Substitutions in an antibody against an L7Ae-like protein

The starting design is an antibody Fv that sits on a mostly helical face of its target, the ribosome-associated protein L7Ae-like protein from Bacillales. All structures and binding effects described here are computed predictions, not measurements.

Target sequence: MSHGQANQKQTIIGIKQAVKALRKGRVREVILAADADGRLIGDVLSLAEQNGIPVRYEGTRKDLGRAYGIDVGASVIAITE

Starting design: VH: EVQLVESGGGLVQPGGSLRLSCAASGFTFSRSEMHWVRQAPGKGLEWVASIYIRYSVTSYADSVKGRFTISADTSKNTAYLQMNSLRAEDTAVYYCARGNLSGGRGSGHYLDYWGQGTLVTVSS VL: DIQMTQSPSSLSASVGDRVTITCRASQSEDYLVAWYQQKPGKAPKLLIYSDSTLQSGVPSRFSGSRSGTDFTLTISSLQPEDFATYYCQQSEYGVWTFGQGTKVEIK

The predicted pose of the binder on its target:
């Protein structure tokens, strides 16, 4: 399983950058860690709902960090295309 | 017209439990964000908990984390606040409110519609 | 953590006066402020969101503005029905913070 396959899609990592991309209408899908802190992701969830963007859960923060090359883990991945 | 109606408040002893309900109508409940805010007698407003219903994502104020659970039942258009291990400082009017996110350059949630509140009194 | 400090805690004014209530945030460059009105025995009512946007049905005598971390609610000509307590509110990453409230009394 290639780490680079997930990172070669145009992806945005992190809450603030995902919010910015969602406001610009550039996001096709949002991926959330199952253990993401609800306080931190509220803006992402509100924007995804407002814009009709699909949201799915995929693993823990550690799993997402590993898949996208982030040592400390990741709560949010935005797929832009 | 948006309506939010709280119920389930009452008198309870310290250490006890109560479940509050917030019946919603006039909007698509399953796609909304719902919040509980409380107000102790003669005091200001304090956020308690939030739920982003479609995604089943919750968040809590530190003062209630581990004791309170927010939930929603989309088949009944109703949000709930399960309050366990109640303390005297939990005495307040509890409001449910619908949240929204500001558009434009900034970020910020606000509460555009509120219920009329239900009183919870925690006393020996 | 965001802290919201409102001033004044209370004020008395006459009908027709211009009233200004200030809310100062401890952190806030990217987060917008909302203002609520609460009359005795009633639920809060949204007046202003996004610093300066009036909620539908709110009279145009209410306005909001921002300068840095200072946020201001202004009532340009106070009316008898404006007797109430006013709260500012900010949220940052889903943490909701309210100011302590400002009670406005009509002379």

HC and LC mark the antibody's heavy and light chains, each numbered sequentially as shown rather than by an antibody convention. CDR-H2 lies against target G38, I41, G42, L45 and V55, while CDR-H1 reaches target S46 and E49. CDR-H3 meets target R23, D43, S46, L47 and Q50, and CDR-L3 touches target I15, K16, R39 and L40. Each trial modifies the best design so far, called the parent.

Trial 1. HC Y55 rests on target L45 and V55 and makes a backbone hydrogen bond to target Y57. HC V57 touches target G38, I41 and L45, and the HC S102 backbone hydrogen-bonds to target R23. Where does a variant with HC Y55A, V57S and S102Q stand relative to the parent in predicted binding? Result: Far behind. The variant cannot be placed reliably on the target. Shrinking two packing side chains may be costly, but this trial cannot separate the three substitutions.

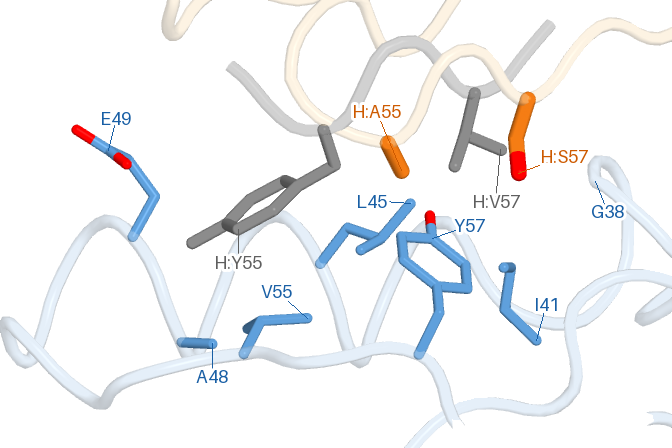
HC Y55A and V57S near target G38, I41, L45 and V55, with old side chains gray, new ones orange and target residues blue. Only one of the repeated predictions is pictured each time, with dashes for its possible hydrogen bonds; the text goes by what most predictions agree on, which may be fewer bonds.

Trial 2. HC Y52 lies against target G42 and L45. How would HC Y52F change engagement with the target? Result: It leaves predicted engagement about the same, and the parent stays. Phenylalanine keeps both contacts, suggesting that the ring does the work and the hydroxyl adds little.

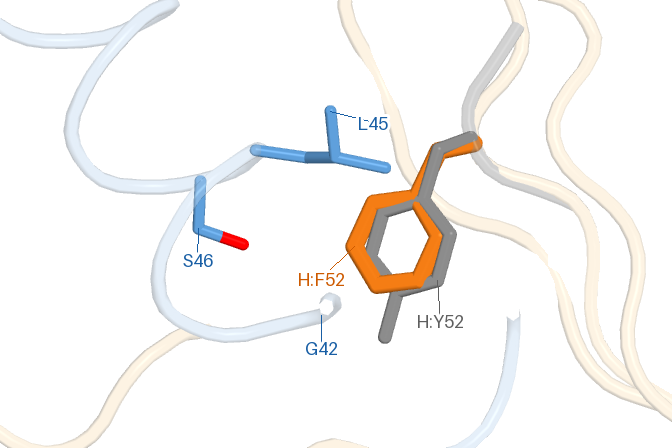
HC Y52F beside target G42, L45 and S46.

Trial 3. HC Y55 covers target L45 and V55, with a backbone hydrogen bond to target Y57. Should I expect HC Y55R to leave binding intact, or change it? Result: Expect a large change for the worse. No dependable bound arrangement emerges. A flexible, charged arginine is probably a poor replacement for an aromatic ring on this nonpolar patch.

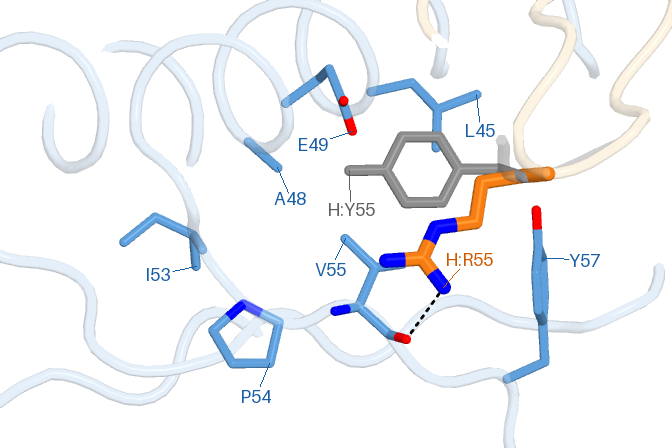
HC Y55R beside target L45, E49, V55 and Y57.

Trial 4. HC H109 presses against target D43 and hydrogen-bonds to it. Compared with the parent, does the HC H109I version have improved binding? Result: No, predicted binding declines. The new contacts are uncertain, but an isoleucine side chain cannot form hydrogen bonds, so the target's carboxylate likely loses a polar partner.

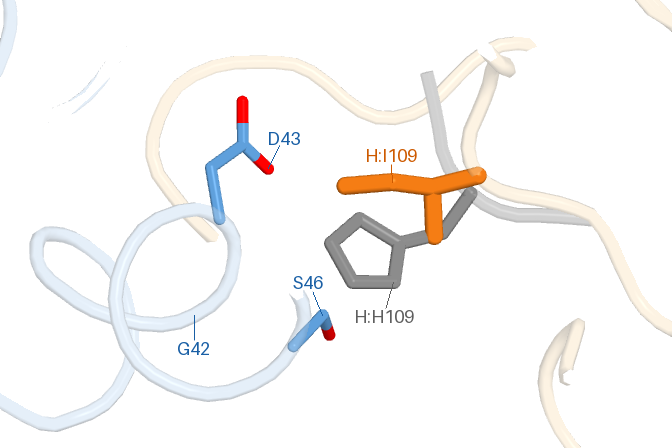
HC H109I, overlaid on the parent's pose, near target G42, D43 and S46.

Trial 5. HC Y52 touches target G42 and L45, LC Y93 touches target I15, K16 and L40, and LC G94 shares a backbone-to-backbone hydrogen bond with target R39. Where does a variant with HC Y52G, LC Y93L and LC G94D stand against the parent? Result: Far behind in predicted binding. Its position on the target is unresolved. Losing two rings and a flexible glycine could all matter, and this trial alone singles out none.

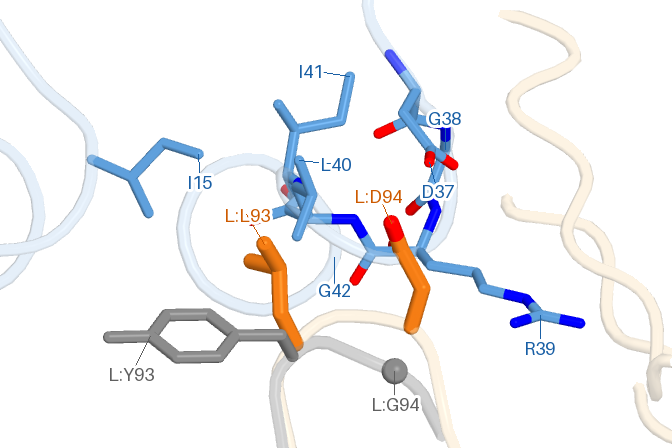
LC Y93L and G94D, overlaid on the parent's pose, near target I15, R39 and L40.

Trial 6. The HC Y52 ring sits over target G42 and L45. How would HC Y52G alone change engagement? Result: It greatly weakens predicted engagement, leaving no trustworthy pose. Target G42 has no side chain, so a ring can lie close against the helix there, and removing it probably leaves a gap. This substitution could account for trial 5 by itself, so the effects of those LC substitutions remain unknown.

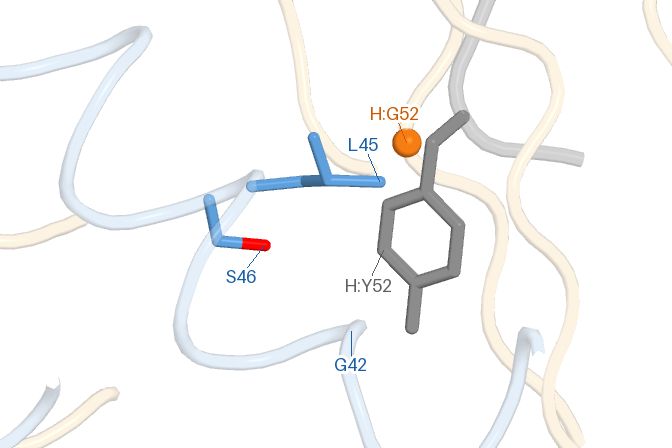
HC Y52G beside target G42, L45 and S46.

Trial 7. HC L101 nestles against target D43, S46 and L47. Should I expect HC L101Y to leave binding intact, or change it? Result: Expect a change for the better, and this variant becomes the parent. Tyrosine keeps those contacts and also reaches target Q50, adding a backbone hydrogen bond to it. HC H109 gains a hydrogen bond to target S46, while those from HC N100 to target Q50 and HC S102 to target R23 disappear. Broader coverage of the helix plausibly outweighs the losses.

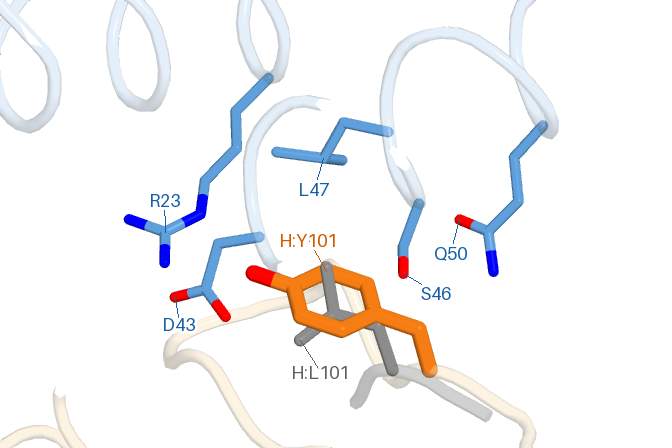
HC L101Y among target R23, D43, S46, L47 and Q50.

Trial 8. In this parent, HC Y55 touches target L45, E49 and V55 and hydrogen-bonds to target E49 and Y57. HC V57 meets target G38, I41 and L45, and LC Y93 meets target K16. Does combining HC Y55K, HC V57L and LC Y93V improve binding? Result: No, predicted binding declines sharply, and the contacts cannot be read with confidence. Lysine at HC 55 recalls the arginine of trial 3, although either companion substitution may contribute.

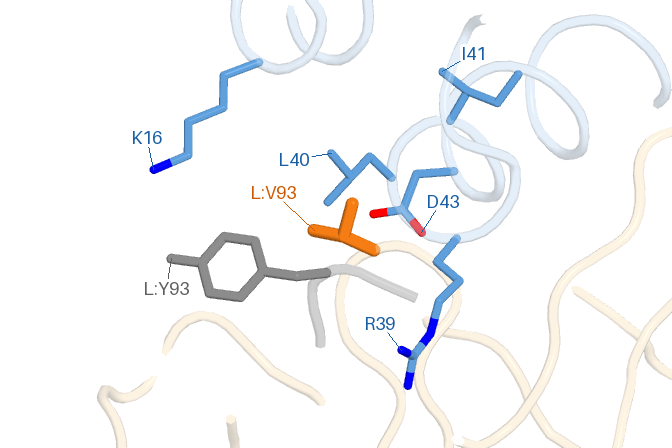
LC Y93V, overlaid on the parent's pose, near target K16, R39, L40 and D43.

Trial 9. HC V57 fits against target G38, I41 and L45. Where does the HC V57W variant stand relative to the parent? Result: Behind it in predicted binding. Tryptophan retains all three neighbours and adds target R39, so the contacts alone do not explain the decline. The large ring may fit less comfortably than compact valine.

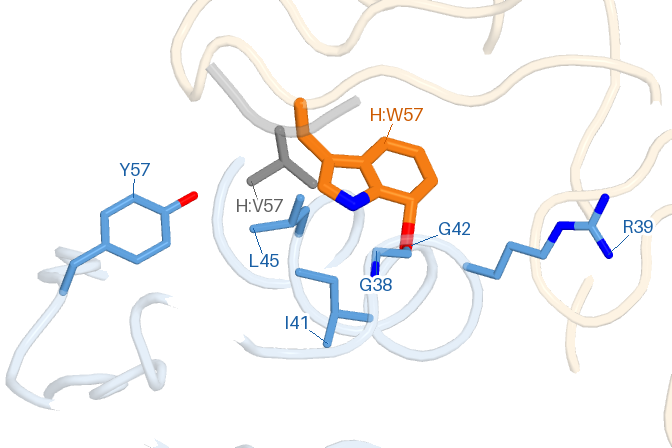
HC V57W beside target G38, R39, I41 and L45.

Trial 10. HC Y52 rests on target G42 and L45, LC E29 has no lasting target contact, and LC V95 only grazes target R39. How would HC Y52F, LC E29D and LC V95S together change engagement? Result: They strengthen predicted engagement, and all three pass into the new parent. HC F52 keeps its packing, LC S95 still brushes target R39, and LC D29 forms a salt bridge with target K16. Since HC Y52F alone is neutral in trial 2, the LC changes are plausible contributors, but neither is tested separately.

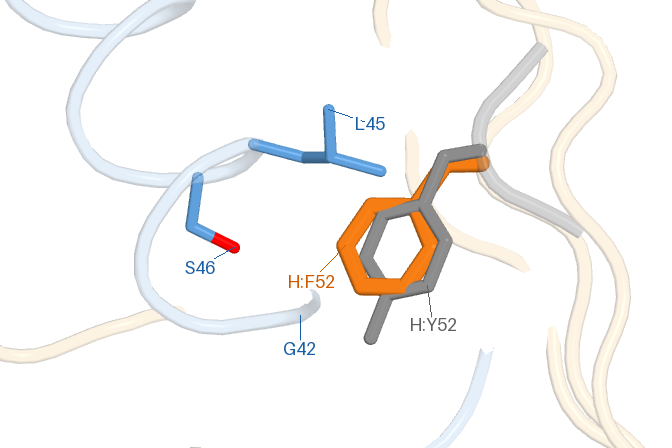
HC Y52F with target G42, L45 and S46.

Trial 11. HC Y101 spans target D43, S46, L47 and Q50, with a backbone hydrogen bond to the last. Should I expect HC Y101A to leave binding intact, or change it? Result: Expect it to become much worse. Alanine keeps the backbone bond but loses all the packing, and a new backbone bond from HC G104 to target R23 does not compensate. Together with trial 7, this suggests that side-chain coverage is what matters here.

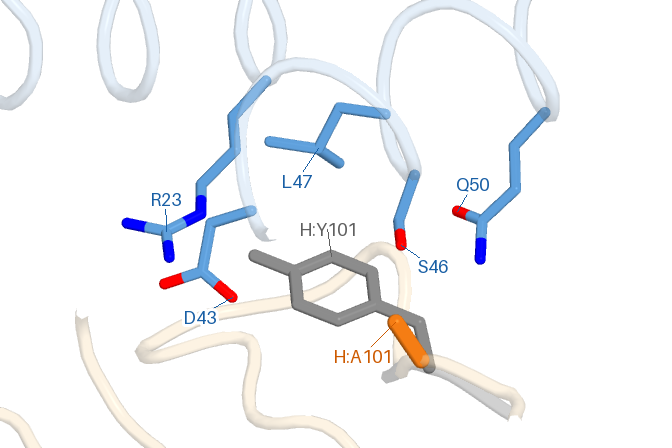
HC Y101A among target R23, D43, S46, L47 and Q50.

Trial 12. LC Y93 leans on target K16. Compared with the parent, does the LC Y93W version have improved binding? Result: No, predicted binding declines. Tryptophan contacts target G42 instead. HC F52 gains contact with target S46, but HC W47 loses its packing against target R39, as does HC H109 against target G42 and D43. The bigger ring appears to shift the wider interface.

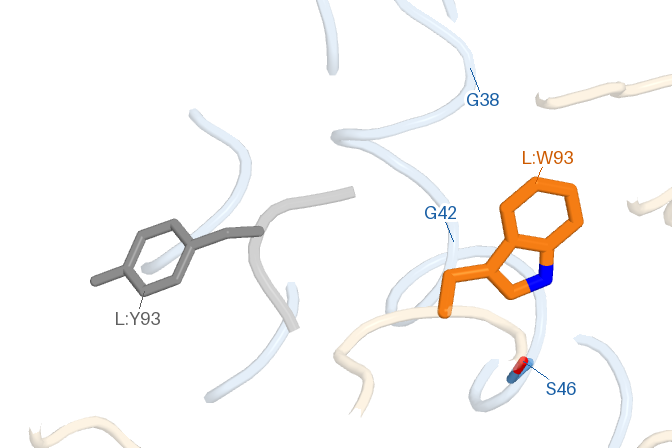
LC Y93W near target G38, G42 and S46, with the parent overlaid on the variant's pose.

Trial 13. HC R54 forms a salt bridge with target E49. Where does the HC R54Y variant stand relative to the parent? Result: About level in predicted binding, so the parent is retained. Tyrosine makes no persistent target contact. The lost bridge seems dispensable, perhaps because HC R31 also pairs with target E49.

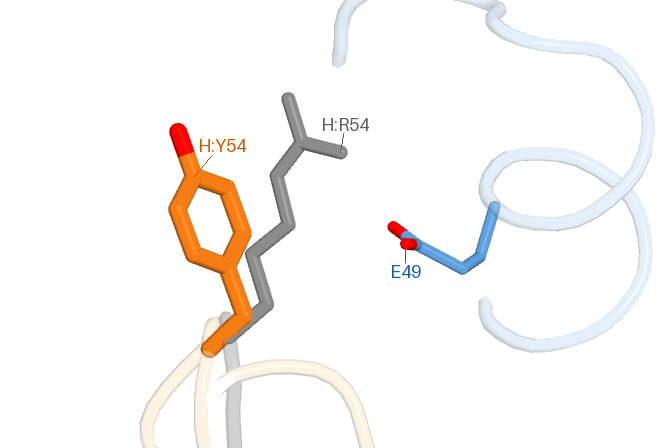
HC R54Y near target E49.

Trial 14. HC R31 lies along target E49 and forms a salt bridge with it. How would HC R31L change engagement? Result: It weakens predicted engagement. Leucine carries no charge and scarcely reaches the glutamate. This arginine seems to matter more than HC R54, possibly because it supplies packing as well as charge.

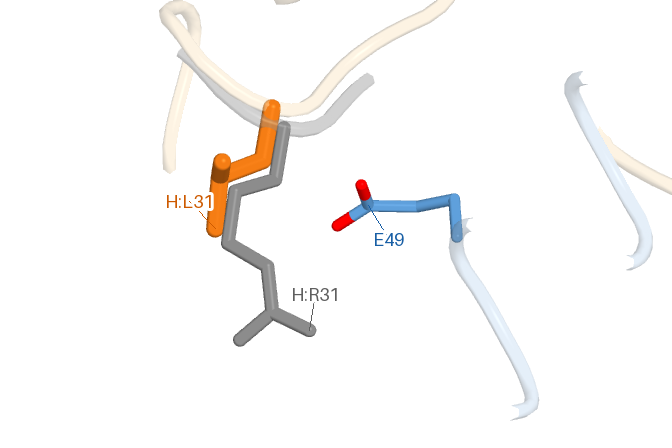
HC R31L near target E49.

Trial 15. HC E33 hydrogen-bonds to target S46. Should I expect HC E33Q to leave binding intact, or change it? Result: Expect a change for the better, and the substitution is carried forward. Glutamine keeps the hydrogen bond, so the contacts show no clear cause. A neutral amide may be easier to bury than a carboxylate, especially facing a helix that bears the acidic target residues D43 and E49.

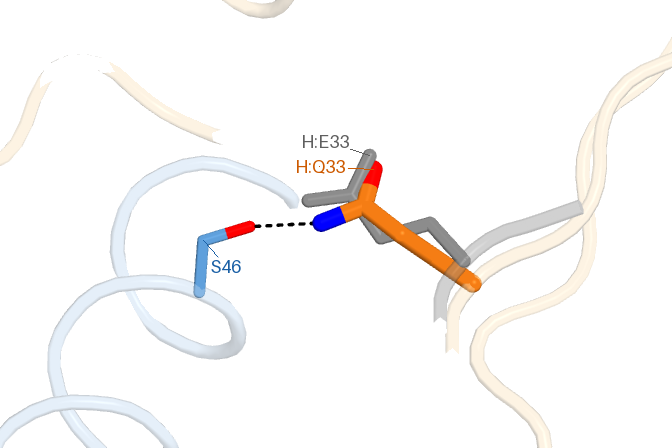
HC E33Q beside target S46.

Trial 16. HC F52 lies over target G42 and L45. Compared with the parent, does the HC F52M version have improved binding? Result: No, predicted binding falls steeply. Methionine keeps both contacts and adds target S46, while new hydrogen bonds link HC S59 to the target G38 backbone and HC S107 to target R23. These contacts do not account for the fall. The preference for tyrosine or phenylalanine over glycine or methionine suggests a need for a flat, rigid ring.

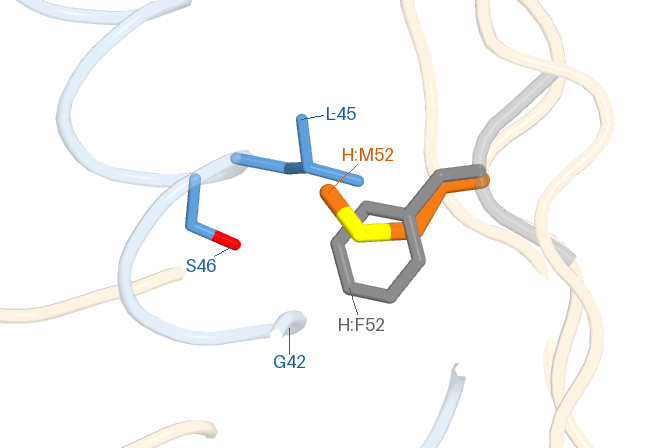
HC F52M beside target G42, L45 and S46.

The best design overall comes from trial 15 and carries HC E33Q, Y52F and L101Y with LC E29D and V95S. Its predicted binding is far better than that of the starting design, and its interface is modelled with confidence.

Final design: VH: EVQLVESGGGLVQPGGSLRLSCAASGFTFSRSQMHWVRQAPGKGLEWVASIFIRYSVTSYADSVKGRFTISADTSKNTAYLQMNSLRAEDTAVYYCARGNYSGGRGSGHYLDYWGQGTLVTVSS VL: DIQMTQSPSSLSASVGDRVTITCRASQSDDYLVAWYQQKPGKAPKLLIYSDSTLQSGVPSRFSGSRSGTDFTLTISSLQPEDFATYYCQQSEYGSWTFGQGTKVEIK

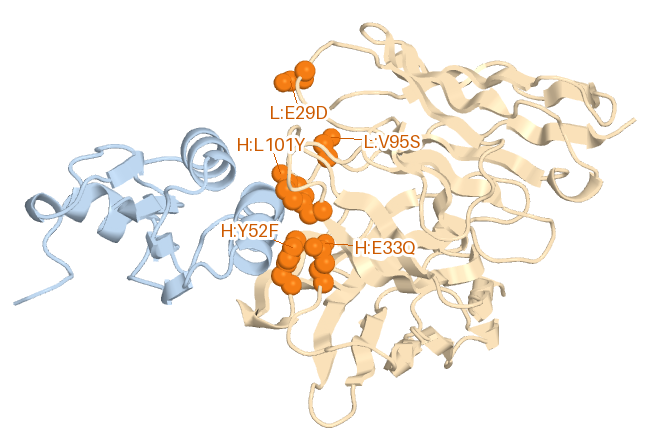
The whole final complex, with the target pale blue, the binder pale orange and side chains that differ from the start as orange spheres.

What does this target want from a binder? The predictions favor aromatic rings along the target helix from G42 to Q50: phenylalanine or tyrosine at HC 52, tyrosine at HC 55 over target L45 and V55, and tyrosine at HC 101. Bigger is not always better, since valine at HC 57 and tyrosine at LC 93 both outperform tryptophan.

Around these rings, the predictions favor matched polar partners: arginine at HC 31 for target E49, neutral glutamine at HC 33 for target S46, and histidine at HC 109 beside target D43 and S46. HC 54 tolerates tyrosine in place of arginine. LC D29 and S95 are supported only as part of a combination, and the salt bridge to target K16 is not seen in the final model. The changes to avoid are removing the ring at HC 52 or 101, putting a positive side chain at HC 55, and making HC 31 or 109 aliphatic.